Interviewer: What is the target, and where is the site?

Designer: It is a glutathione S-transferase domain-containing protein. The site is mostly loops and helices, mixing charged and hydrophobic side chains. All structures and binding outcomes here are computer predictions, not measurements.

Interviewer: The target sequence is: MPKLPHIVHITERSLWEAAREAGTYEVSTRGRTLQEEGFIHFSTREQLPRIAALLYGDYEGPDELVVLVVDPALLGVPVRYDAMPPHGEEFPHVYGPVRVDAVVDVEPWG

The starting antibody Fv is: VH: QVQLVQSGAEVKKPGASVKVSCKASGYTFTSFLIHWVRQAPGQGLEWMGYIDPKTGRTKYNEKFKGKATMTSDTSASTAYMELSSLRSDDTAVYYCARSSLLLLPLDYWGQGTTVTVSS VL: DIVMTQSPSTLSASVGDRVTITCKASQSIENLLAWYQQKPGKAPKLLISDASNLLSGVPSRFSGSGSGTEFTLTISSLQPDDFATYFCQQALRLPITFGQGTKLEIK

Predicted starting complex, target first:
């Protein structure tokens, strides 16, 4: 397989900090957990600005937003690019917990 | 085929309440948000809020907090919106519509439920 | 709240005409704009998302453009089925807001 590009996930800093203590990150989108959704929704870097605007355009919470940068090779769980309505745009979905060791960088969003 | 089918028209007196249903089919109900949008006679569209059927979490337009209550029943693939303390200016067509969690266009709409409030 | 302002409010046109409807946002919404068509007594129908992405099954005579604060919906050759009211909608911030609508009437 060719080397997979890094995939990204925008989240609240407090959710990331909790994951660092627990050893895994298991929060998907709009407050859904991995167990509720069945996967964790990720983006490519090119997709991220639009997704961040859609998910956090009205965000006024106390936490800053951060971007988790993940190396798929370090995940140990399946990553699939699944088509999403209405246009069939494909997004990387992570089918299992994201080990904190697979997070190779944490970037501020903003 | 994705379809949202709403309950029928309602005529109510001021002070009453009404509960509108929106039954979904043709897709995984818990994978999409259900929004409610109203359209008063001869007027434009006004977003009221959404429910996430998977979690039961809601987000309301501040204008409708206390007026509207959104719920869902995942076993019936049905979303509900209850309007309380009805007034004549609550007369409108009420639509349900779905969106994805990530892409916020409202891609499928119910046929609308006319609620008429008159004494 | 982000205010969406459409122009014109009413547009009279003939079959075969090229028409353009404009939508302005009170602040930048990037490309997070959708267009809907609504016929009398019917629910709105999504035509375009992300300012320019035409939905499957929507005729190719419909197109959208713009980013930031100014957006247009264009119908290149008006057909009888296109006489309807058109709404734009921003999706950047809650509450979701719609333009007031543009009624496209037969001349």
């Amino acid at each position: 397989m060719p080397k997979l590009p890094h995939i990204v996930h925008i989240t609240e800093r407090s959710l990331w900090e909790a994951a660092r203590e627990a050893g895994t990150y298991e929060v998907s989108t709009r407050g859904r957990t991995l167990q509720e959704e069945g996967f964790i929704h990720f983006s490519t870097r090119e997709q991220l600005p639009r997704i961040a605007a859609l998910l956090y355009g009205d965000y006024e919470g106390p936490d800053e937003l951060v971007v988790l940068v993940v190396d798929p090779a370090l995940l140990g769980v399946p990553v699939r690019y699944d088509a999403m309505p209405p246009h069939g745009e494909e997004f990387p979905h992570v089918y299992g917990p994201v080990r904190v060791d697979a997070v190779v960088d944490v970037e501020p969003w903003g | 085929q994705v379809q949202l089918v709403q309950s029928g028209a309602e005529v109510k007196k001021p002070g009453a309440s009404v509960k509108v249903s929106c039954k979904a089919s043709g897709y995984t109900f818990t994978s999409f948000l259900i929004h409610w949008v109203r359209q008063a006679p001869g007027q434009g569209l006004e977003w009221m809020g959404y429910i996430d059927p998977k979690t039961g979490r809601t987000k309301y337009n501040e204008k409708f907090k206390g007026k509207a209550t959104m719920t869902s029943d995942t076993s019936a693939s049905t979303a509900y919106m209850e309007l309380s303390s009805l007034r004549s200016d609550d007369t409108a067509v009420y639509y349900c519509a779905r969106s994805s969690l990530l892409l916020l266009p409202l891609d499928y709409w119910g046929q609308g439920t006319t609620v008429t409030v008159s004494s | 709240d982000i205010v969406m302002t459409q122009s014109p409010s009413t547009l009279s046109a003939s079959v075969g005409d090229r028409v353009t409807i404009t939508c302005k946002a009170s602040q930048s919404i990037e490309n997070l704009l959708a267009w809907y068509q609504q016929k009398p007594g019917k629910a709105p129908k999504l035509l375009i998302s992300d300012a320019s992405n035409l939905l499957s099954g929507v005729p190719s005579r419909f197109s959208g453009s713009g980013s930031g604060t100014e957006f247009t919906l264009t119908i290149s050759s008006l057909q009888p089925d296109d006489f309807a009211t058109y709404f734009c909608q921003q999706a950047l911030r809650l509450p979701i807001t719609f333009g007031q609508g543009t009624k496209l009437e037969i001349k």

Numbering runs sequentially along each chain, without an antibody scheme. What happens with heavy L101I and light S49L?

Designer: Heavy Leu101, in CDR-H3, lies against target Arg32 and hydrogen-bonds through its backbone to Arg30. Light Ser49, in the framework, hydrogen-bonds to target His87. Predicted affinity rises sharply, making this the working design. The pose shifts, and the isoleucine adds packing against target Thr29, Arg30 and His41, while light Leu49 only grazes the target's 85–88 loop. The beta-branched shape may fit better, though neither mutation is tested alone.

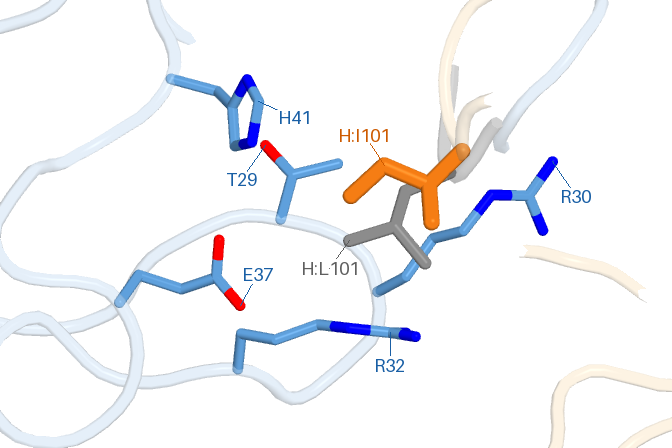
Heavy L101I beside target Thr29, Arg30, Arg32 and His41, with the old side chain gray, the new orange and target residues blue. These views use one predicted model apiece and draw its polar contacts as dashes; only those that persist from model to model count as bonds in the text.

Interviewer: What about heavy I101E with light R93K?

Designer: Heavy Ile101 holds the contacts just described; light Arg93 brushes target Leu54. Predicted affinity falls steeply, and no reliable pose emerges. Despite the nearby target arginines, heavy position 101 may need hydrophobic packing more than negative charge.

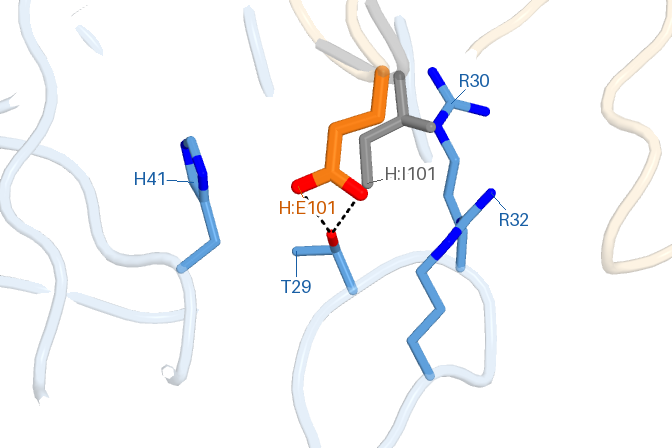
Heavy I101E among target Thr29, Arg30, Arg32 and His41.

Interviewer: And heavy D107R with light D50G?

Designer: Heavy Asp107 skims target Pro85, and light Asp50 skims target Gly88 and Glu89. The pair is predicted to be strongly deleterious. The complex cannot be placed confidently, and such faint contacts don't explain the loss.

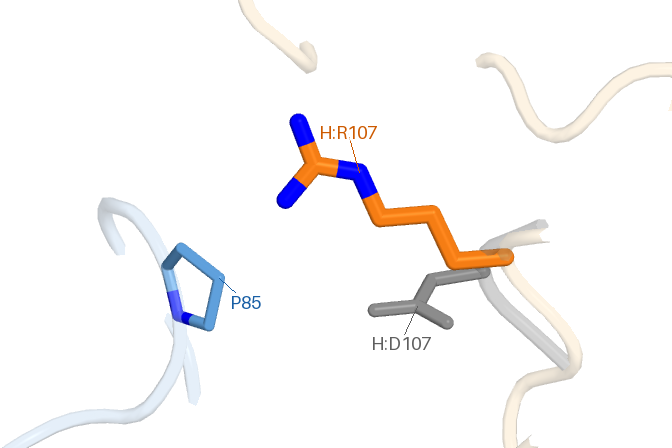
Heavy D107R near target Pro85.

Interviewer: How does heavy T30K fare with light R93K?

Designer: The backbone of heavy Thr30 hydrogen-bonds to target Arg32, while light Arg93 just reaches target Leu54. Predicted affinity decreases. The backbone bond survives, but light Lys93 finds no steady partner. Elsewhere, heavy Tyr50 loses its hydrogen bond to target Arg30, and heavy Lys59 its salt bridge to target Asp58, which may contribute.

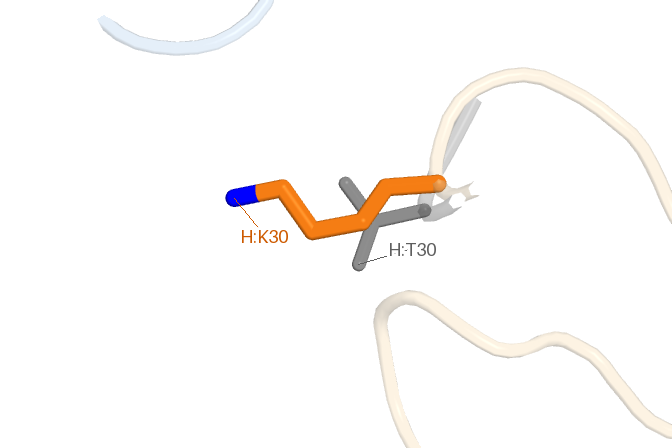
Heavy T30K, with no target residue close enough to draw.

Interviewer: The next round pairs heavy I101A with light L49I.

Designer: Heavy Ile101 rests on target Thr29, Arg30, Arg32 and His41; light Leu49 grazes the target's 85–88 loop. This is predicted to destabilize the complex greatly. In a shifted pose, light Ile49 meets target Pro86 and His87, but the alanine retains only its backbone bond. A methyl group is probably too small to replace that packing.

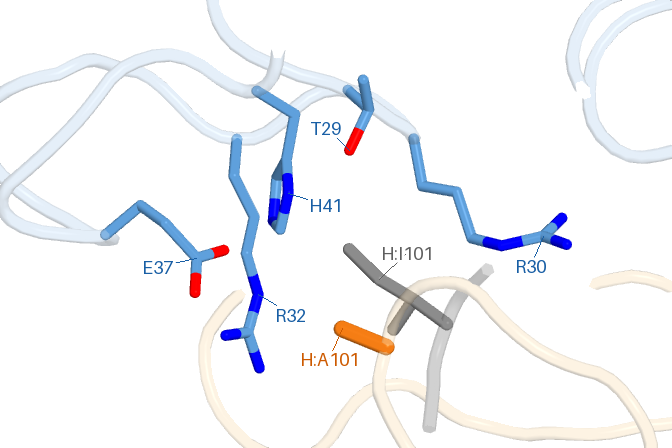
Heavy I101A beside target Thr29, Arg30, Arg32 and His41.

Interviewer: What of heavy L33Y with light L55F?

Designer: Heavy Leu33 leans on target Arg30, and light Leu55 brushes target His87. Predicted affinity falls. The phenylalanine reaches target Pro85, but the tyrosine only skims target Leu55. Heavy Tyr50 and Ile101 also lose their hydrogen bonds to target Arg30, so disruption there may outweigh the gain.

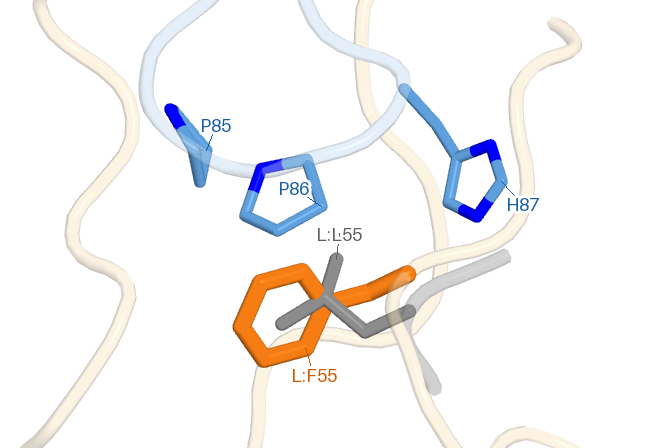
Light L55F near target Pro85, Pro86 and His87.

Interviewer: And heavy I101E with light D50H?

Designer: Heavy Ile101 sits against the target's Arg30–Arg32 stretch and His41; light Asp50 is loosely beside target Gly88 and Glu89. Predicted affinity decreases sharply, without a dependable pose. Both rounds containing this glutamate do badly, which implicates it without isolating it.

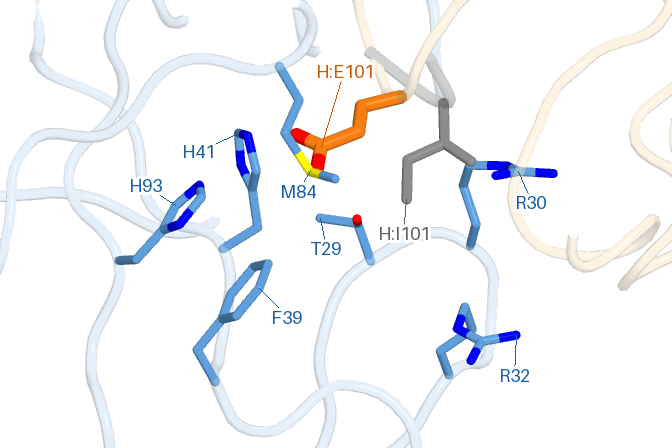
Heavy I101E with surrounding target residues, including Arg30, Arg32, Phe39 and His41.

Interviewer: What does heavy K59R/I101G do?

Designer: Heavy Lys59 forms a salt bridge with target Asp58, and heavy Ile101 packs as before. The mutations are predicted to be highly deleterious, leaving the pose uncertain. Arginine preserves the charge, so I suspect glycine, which removes the side chain and can loosen the loop.

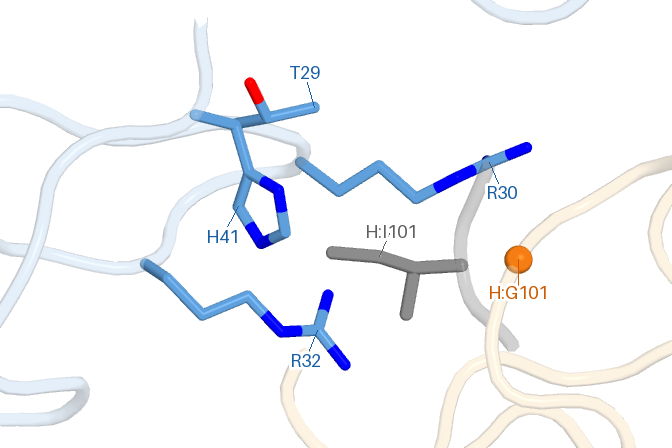
Heavy I101G, overlaid on the earlier design's pose, near target Thr29, Arg30, Arg32 and His41.

Interviewer: And light L49W/L94E?

Designer: Light Leu49 and Leu94 make glancing contact with the target's 85–88 loop and Leu54, respectively. Predicted affinity falls a long way. With no trustworthy pose, I can only suggest that tryptophan crowds the loop or that glutamate suits a hydrophobic neighbor poorly.

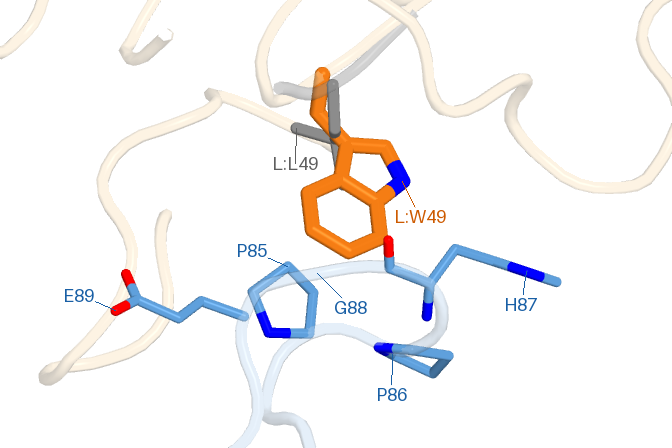
Light L49W, overlaid on the earlier design's pose, beside target Pro85 through Glu89.

Interviewer: Next comes heavy L103N with light L32Y.

Designer: Heavy Leu103 contacts target Phe91, and light Leu32 contacts target Arg50. Predicted affinity increases, and both mutations join the working design. The asparagine hydrogen-bonds to the backbones of target Met84 and Glu89. The tyrosine keeps target Arg50 and adds packing and a hydrogen bond to Glu89. These polar links plausibly anchor the loop, outweighing contacts lost at target Arg30 and Asp58.

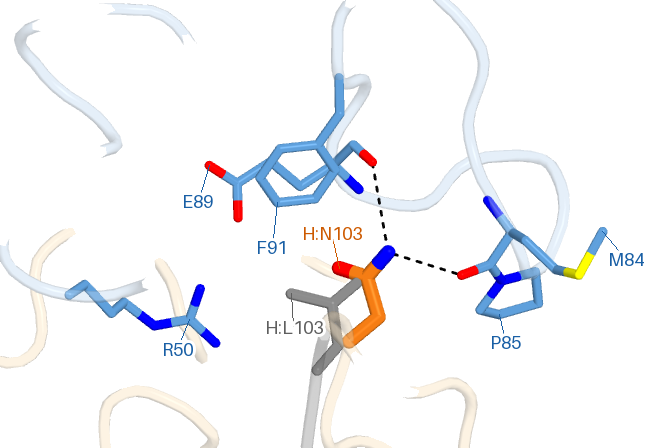
Heavy L103N among target Arg50, Met84, Glu89 and Phe91.

Interviewer: How about heavy L102S/N103W?

Designer: Heavy Leu102 nestles among target His41, Ile51, Leu55 and Phe91, while heavy Asn103 bonds to the target loop's backbone. The pair is predicted to destabilize the complex severely. Serine hydrogen-bonds to target His41, and tryptophan lies against target Pro85, Gly88 and Glu89. That seems poor compensation for the lost hydrophobic cluster and backbone bonds.

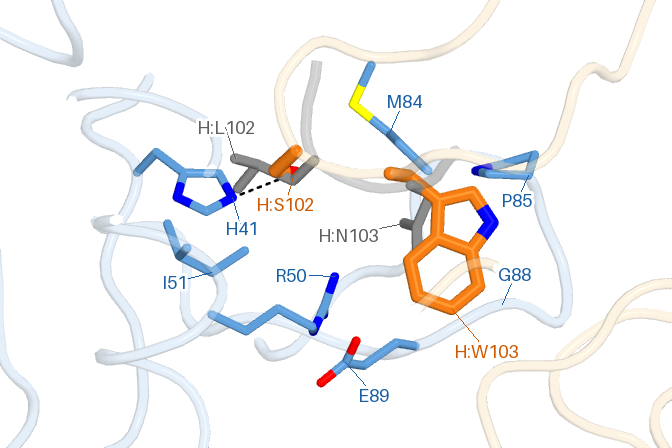
Heavy L102S/N103W near target His41, Ile51, Met84, Pro85 and Glu89.

Interviewer: And heavy N103H/L104I?

Designer: Heavy Asn103 links target Met84 and Glu89; heavy Leu104 rests on target Leu54. This round is predicted to be deleterious. Histidine touches target Pro85 and Glu89 without the hydrogen bonds, and isoleucine hardly reaches target Leu54. Exact geometry appears to matter here.

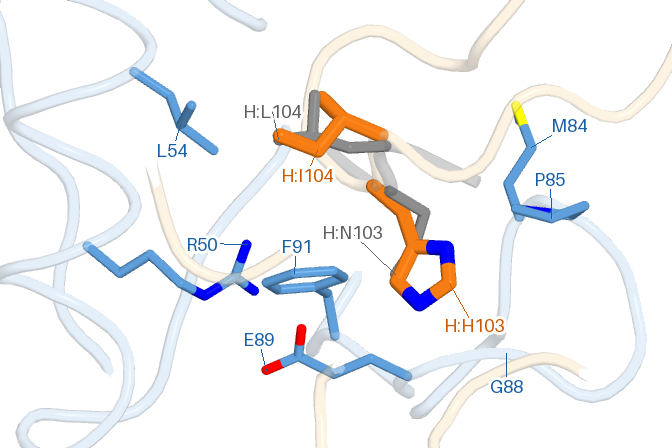
Heavy N103H/L104I beside target Leu54, Met84, Pro85 and Glu89.

Interviewer: What about heavy N103T/L104W?

Designer: The same backbone bonds and packing against target Leu54 are in play. Predicted affinity decreases greatly, and the pose is unresolved. Threonine may be too short to bridge the loop, or tryptophan too bulky.

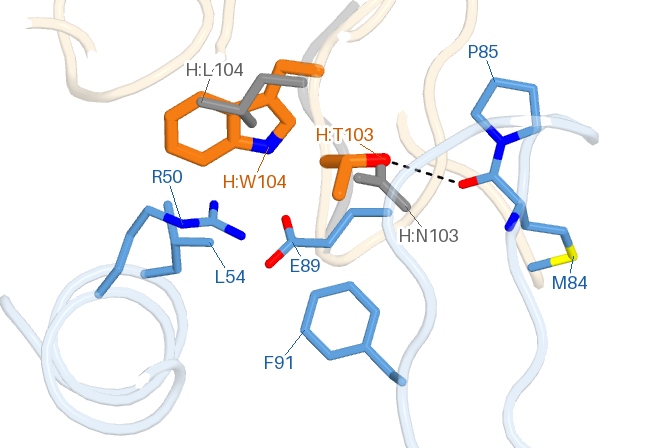
Heavy N103T/L104W near target Arg50, Leu54, Met84 and Glu89.

Interviewer: And heavy K54D with light Y32N?

Designer: Heavy Lys54 lies along target Arg32 and pairs with Glu36; light Tyr32 engages target Arg50 and Glu89. There is a large fall in predicted affinity, with no reliable structure. Aspartate could repel target Glu36, while asparagine lacks the ring's reach.

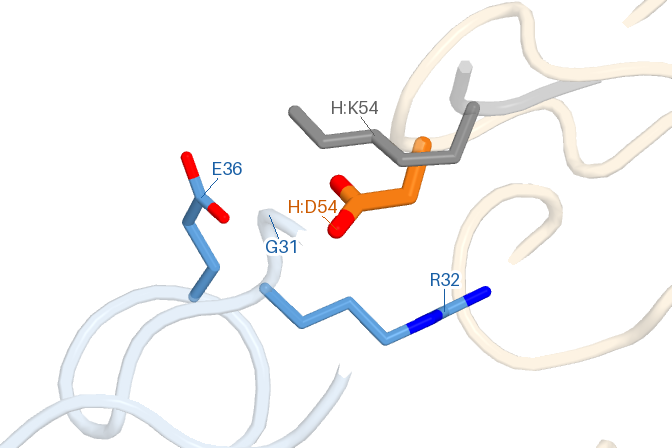
Heavy K54D beside target Gly31, Arg32 and Glu36.

Interviewer: How does heavy D52E/R57Q do?

Designer: Heavy Asp52 forms a salt bridge with target Arg32. Heavy Arg57 forms one with target Asp58 and lies against Arg30 despite their like charges. Predicted affinity falls sharply. Glutamate keeps its bridge, but glutamine merely brushes target Arg30, and heavy Leu104 leaves target Leu54. Losing the arginine's contacts may be costly, or the longer acid may displace its neighbors.

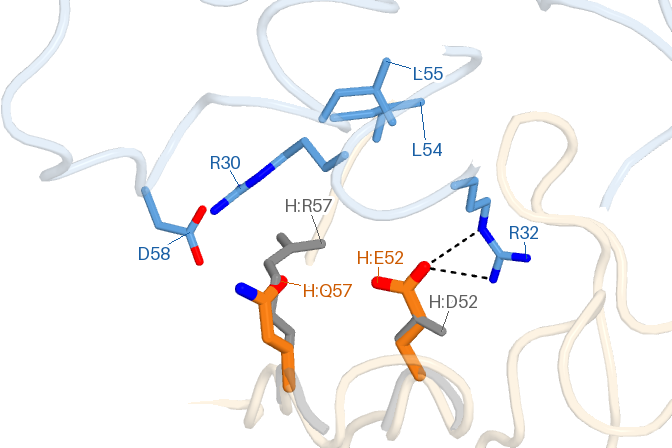
Heavy D52E/R57Q near target Arg30, Arg32 and Asp58.

Interviewer: And light D50Y/L94Y?

Designer: Light Asp50 now hydrogen-bonds to the backbone of target Glu89, and light Leu94 rests against target Leu54. The pair is predicted to be beneficial and is carried forward. Each tyrosine packs against its predecessor's partner, while heavy Asn103 and light Leu49 gain contact with target Gly88. Broader packing may help, as may removing an acid beside target Glu89.

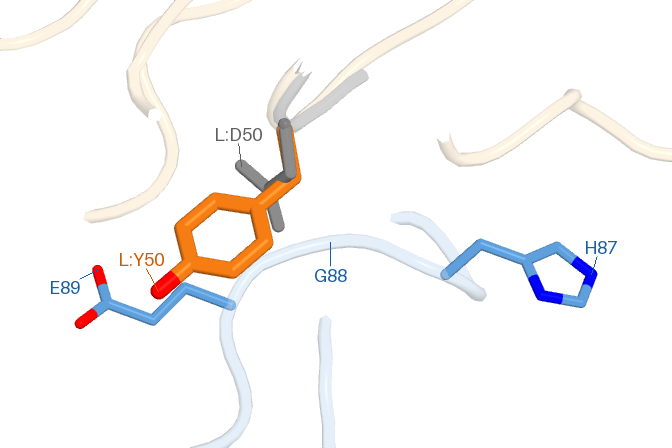
Light D50Y beside target His87, Gly88 and Glu89.

Interviewer: Which design is best overall?

Designer: The one carrying heavy L101I/L103N and light L32Y/S49L/D50Y/L94Y. Its predicted affinity is far above the start's, and its interface is confidently modelled.

Its sequence is: VH: QVQLVQSGAEVKKPGASVKVSCKASGYTFTSFLIHWVRQAPGQGLEWMGYIDPKTGRTKYNEKFKGKATMTSDTSASTAYMELSSLRSDDTAVYYCARSSILNLPLDYWGQGTTVTVSS VL: DIVMTQSPSTLSASVGDRVTITCKASQSIENYLAWYQQKPGKAPKLLILYASNLLSGVPSRFSGSGSGTEFTLTISSLQPDDFATYFCQQALRYPITFGQGTKLEIK

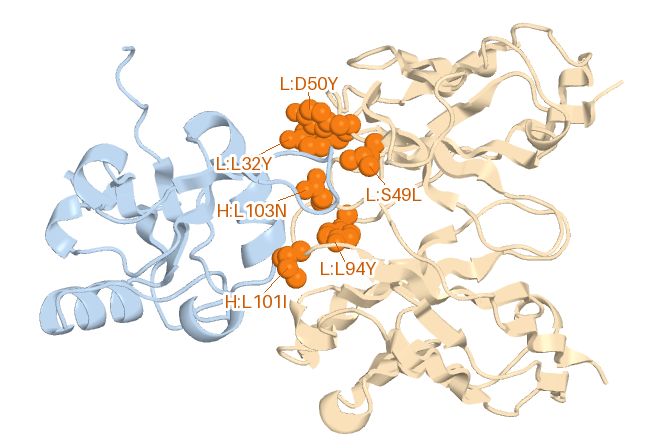
The final complex, with the target pale blue, the binder pale orange and side chains that differ from the start as orange spheres.

Interviewer: So what does this target want from a binder?

Designer: The predictions favor a CDR-H3 combining hydrophobic fit with a polar anchor: heavy Ile101 against target Arg32, heavy Leu102 in the cluster around target Ile51 and Phe91, heavy Asn103 bonding to the backbones of target Met84 and Glu89, and heavy Leu104 on target Leu54.

Around that core, they favor tyrosines at light 32 and 50 by target Glu89 and at light 94 by target Leu54, plus light Leu49 by target His87. Heavy Asp52 and Lys54 complement the charges of target Arg32 and Glu36, and heavy Arg57 covers target Arg30.

They argue against acidic or tiny residues at heavy 101, serine at heavy 102, giving up the amide at heavy 103, and reversing the charge at heavy 54. Since the mutations come in pairs, each single-position preference remains an inference.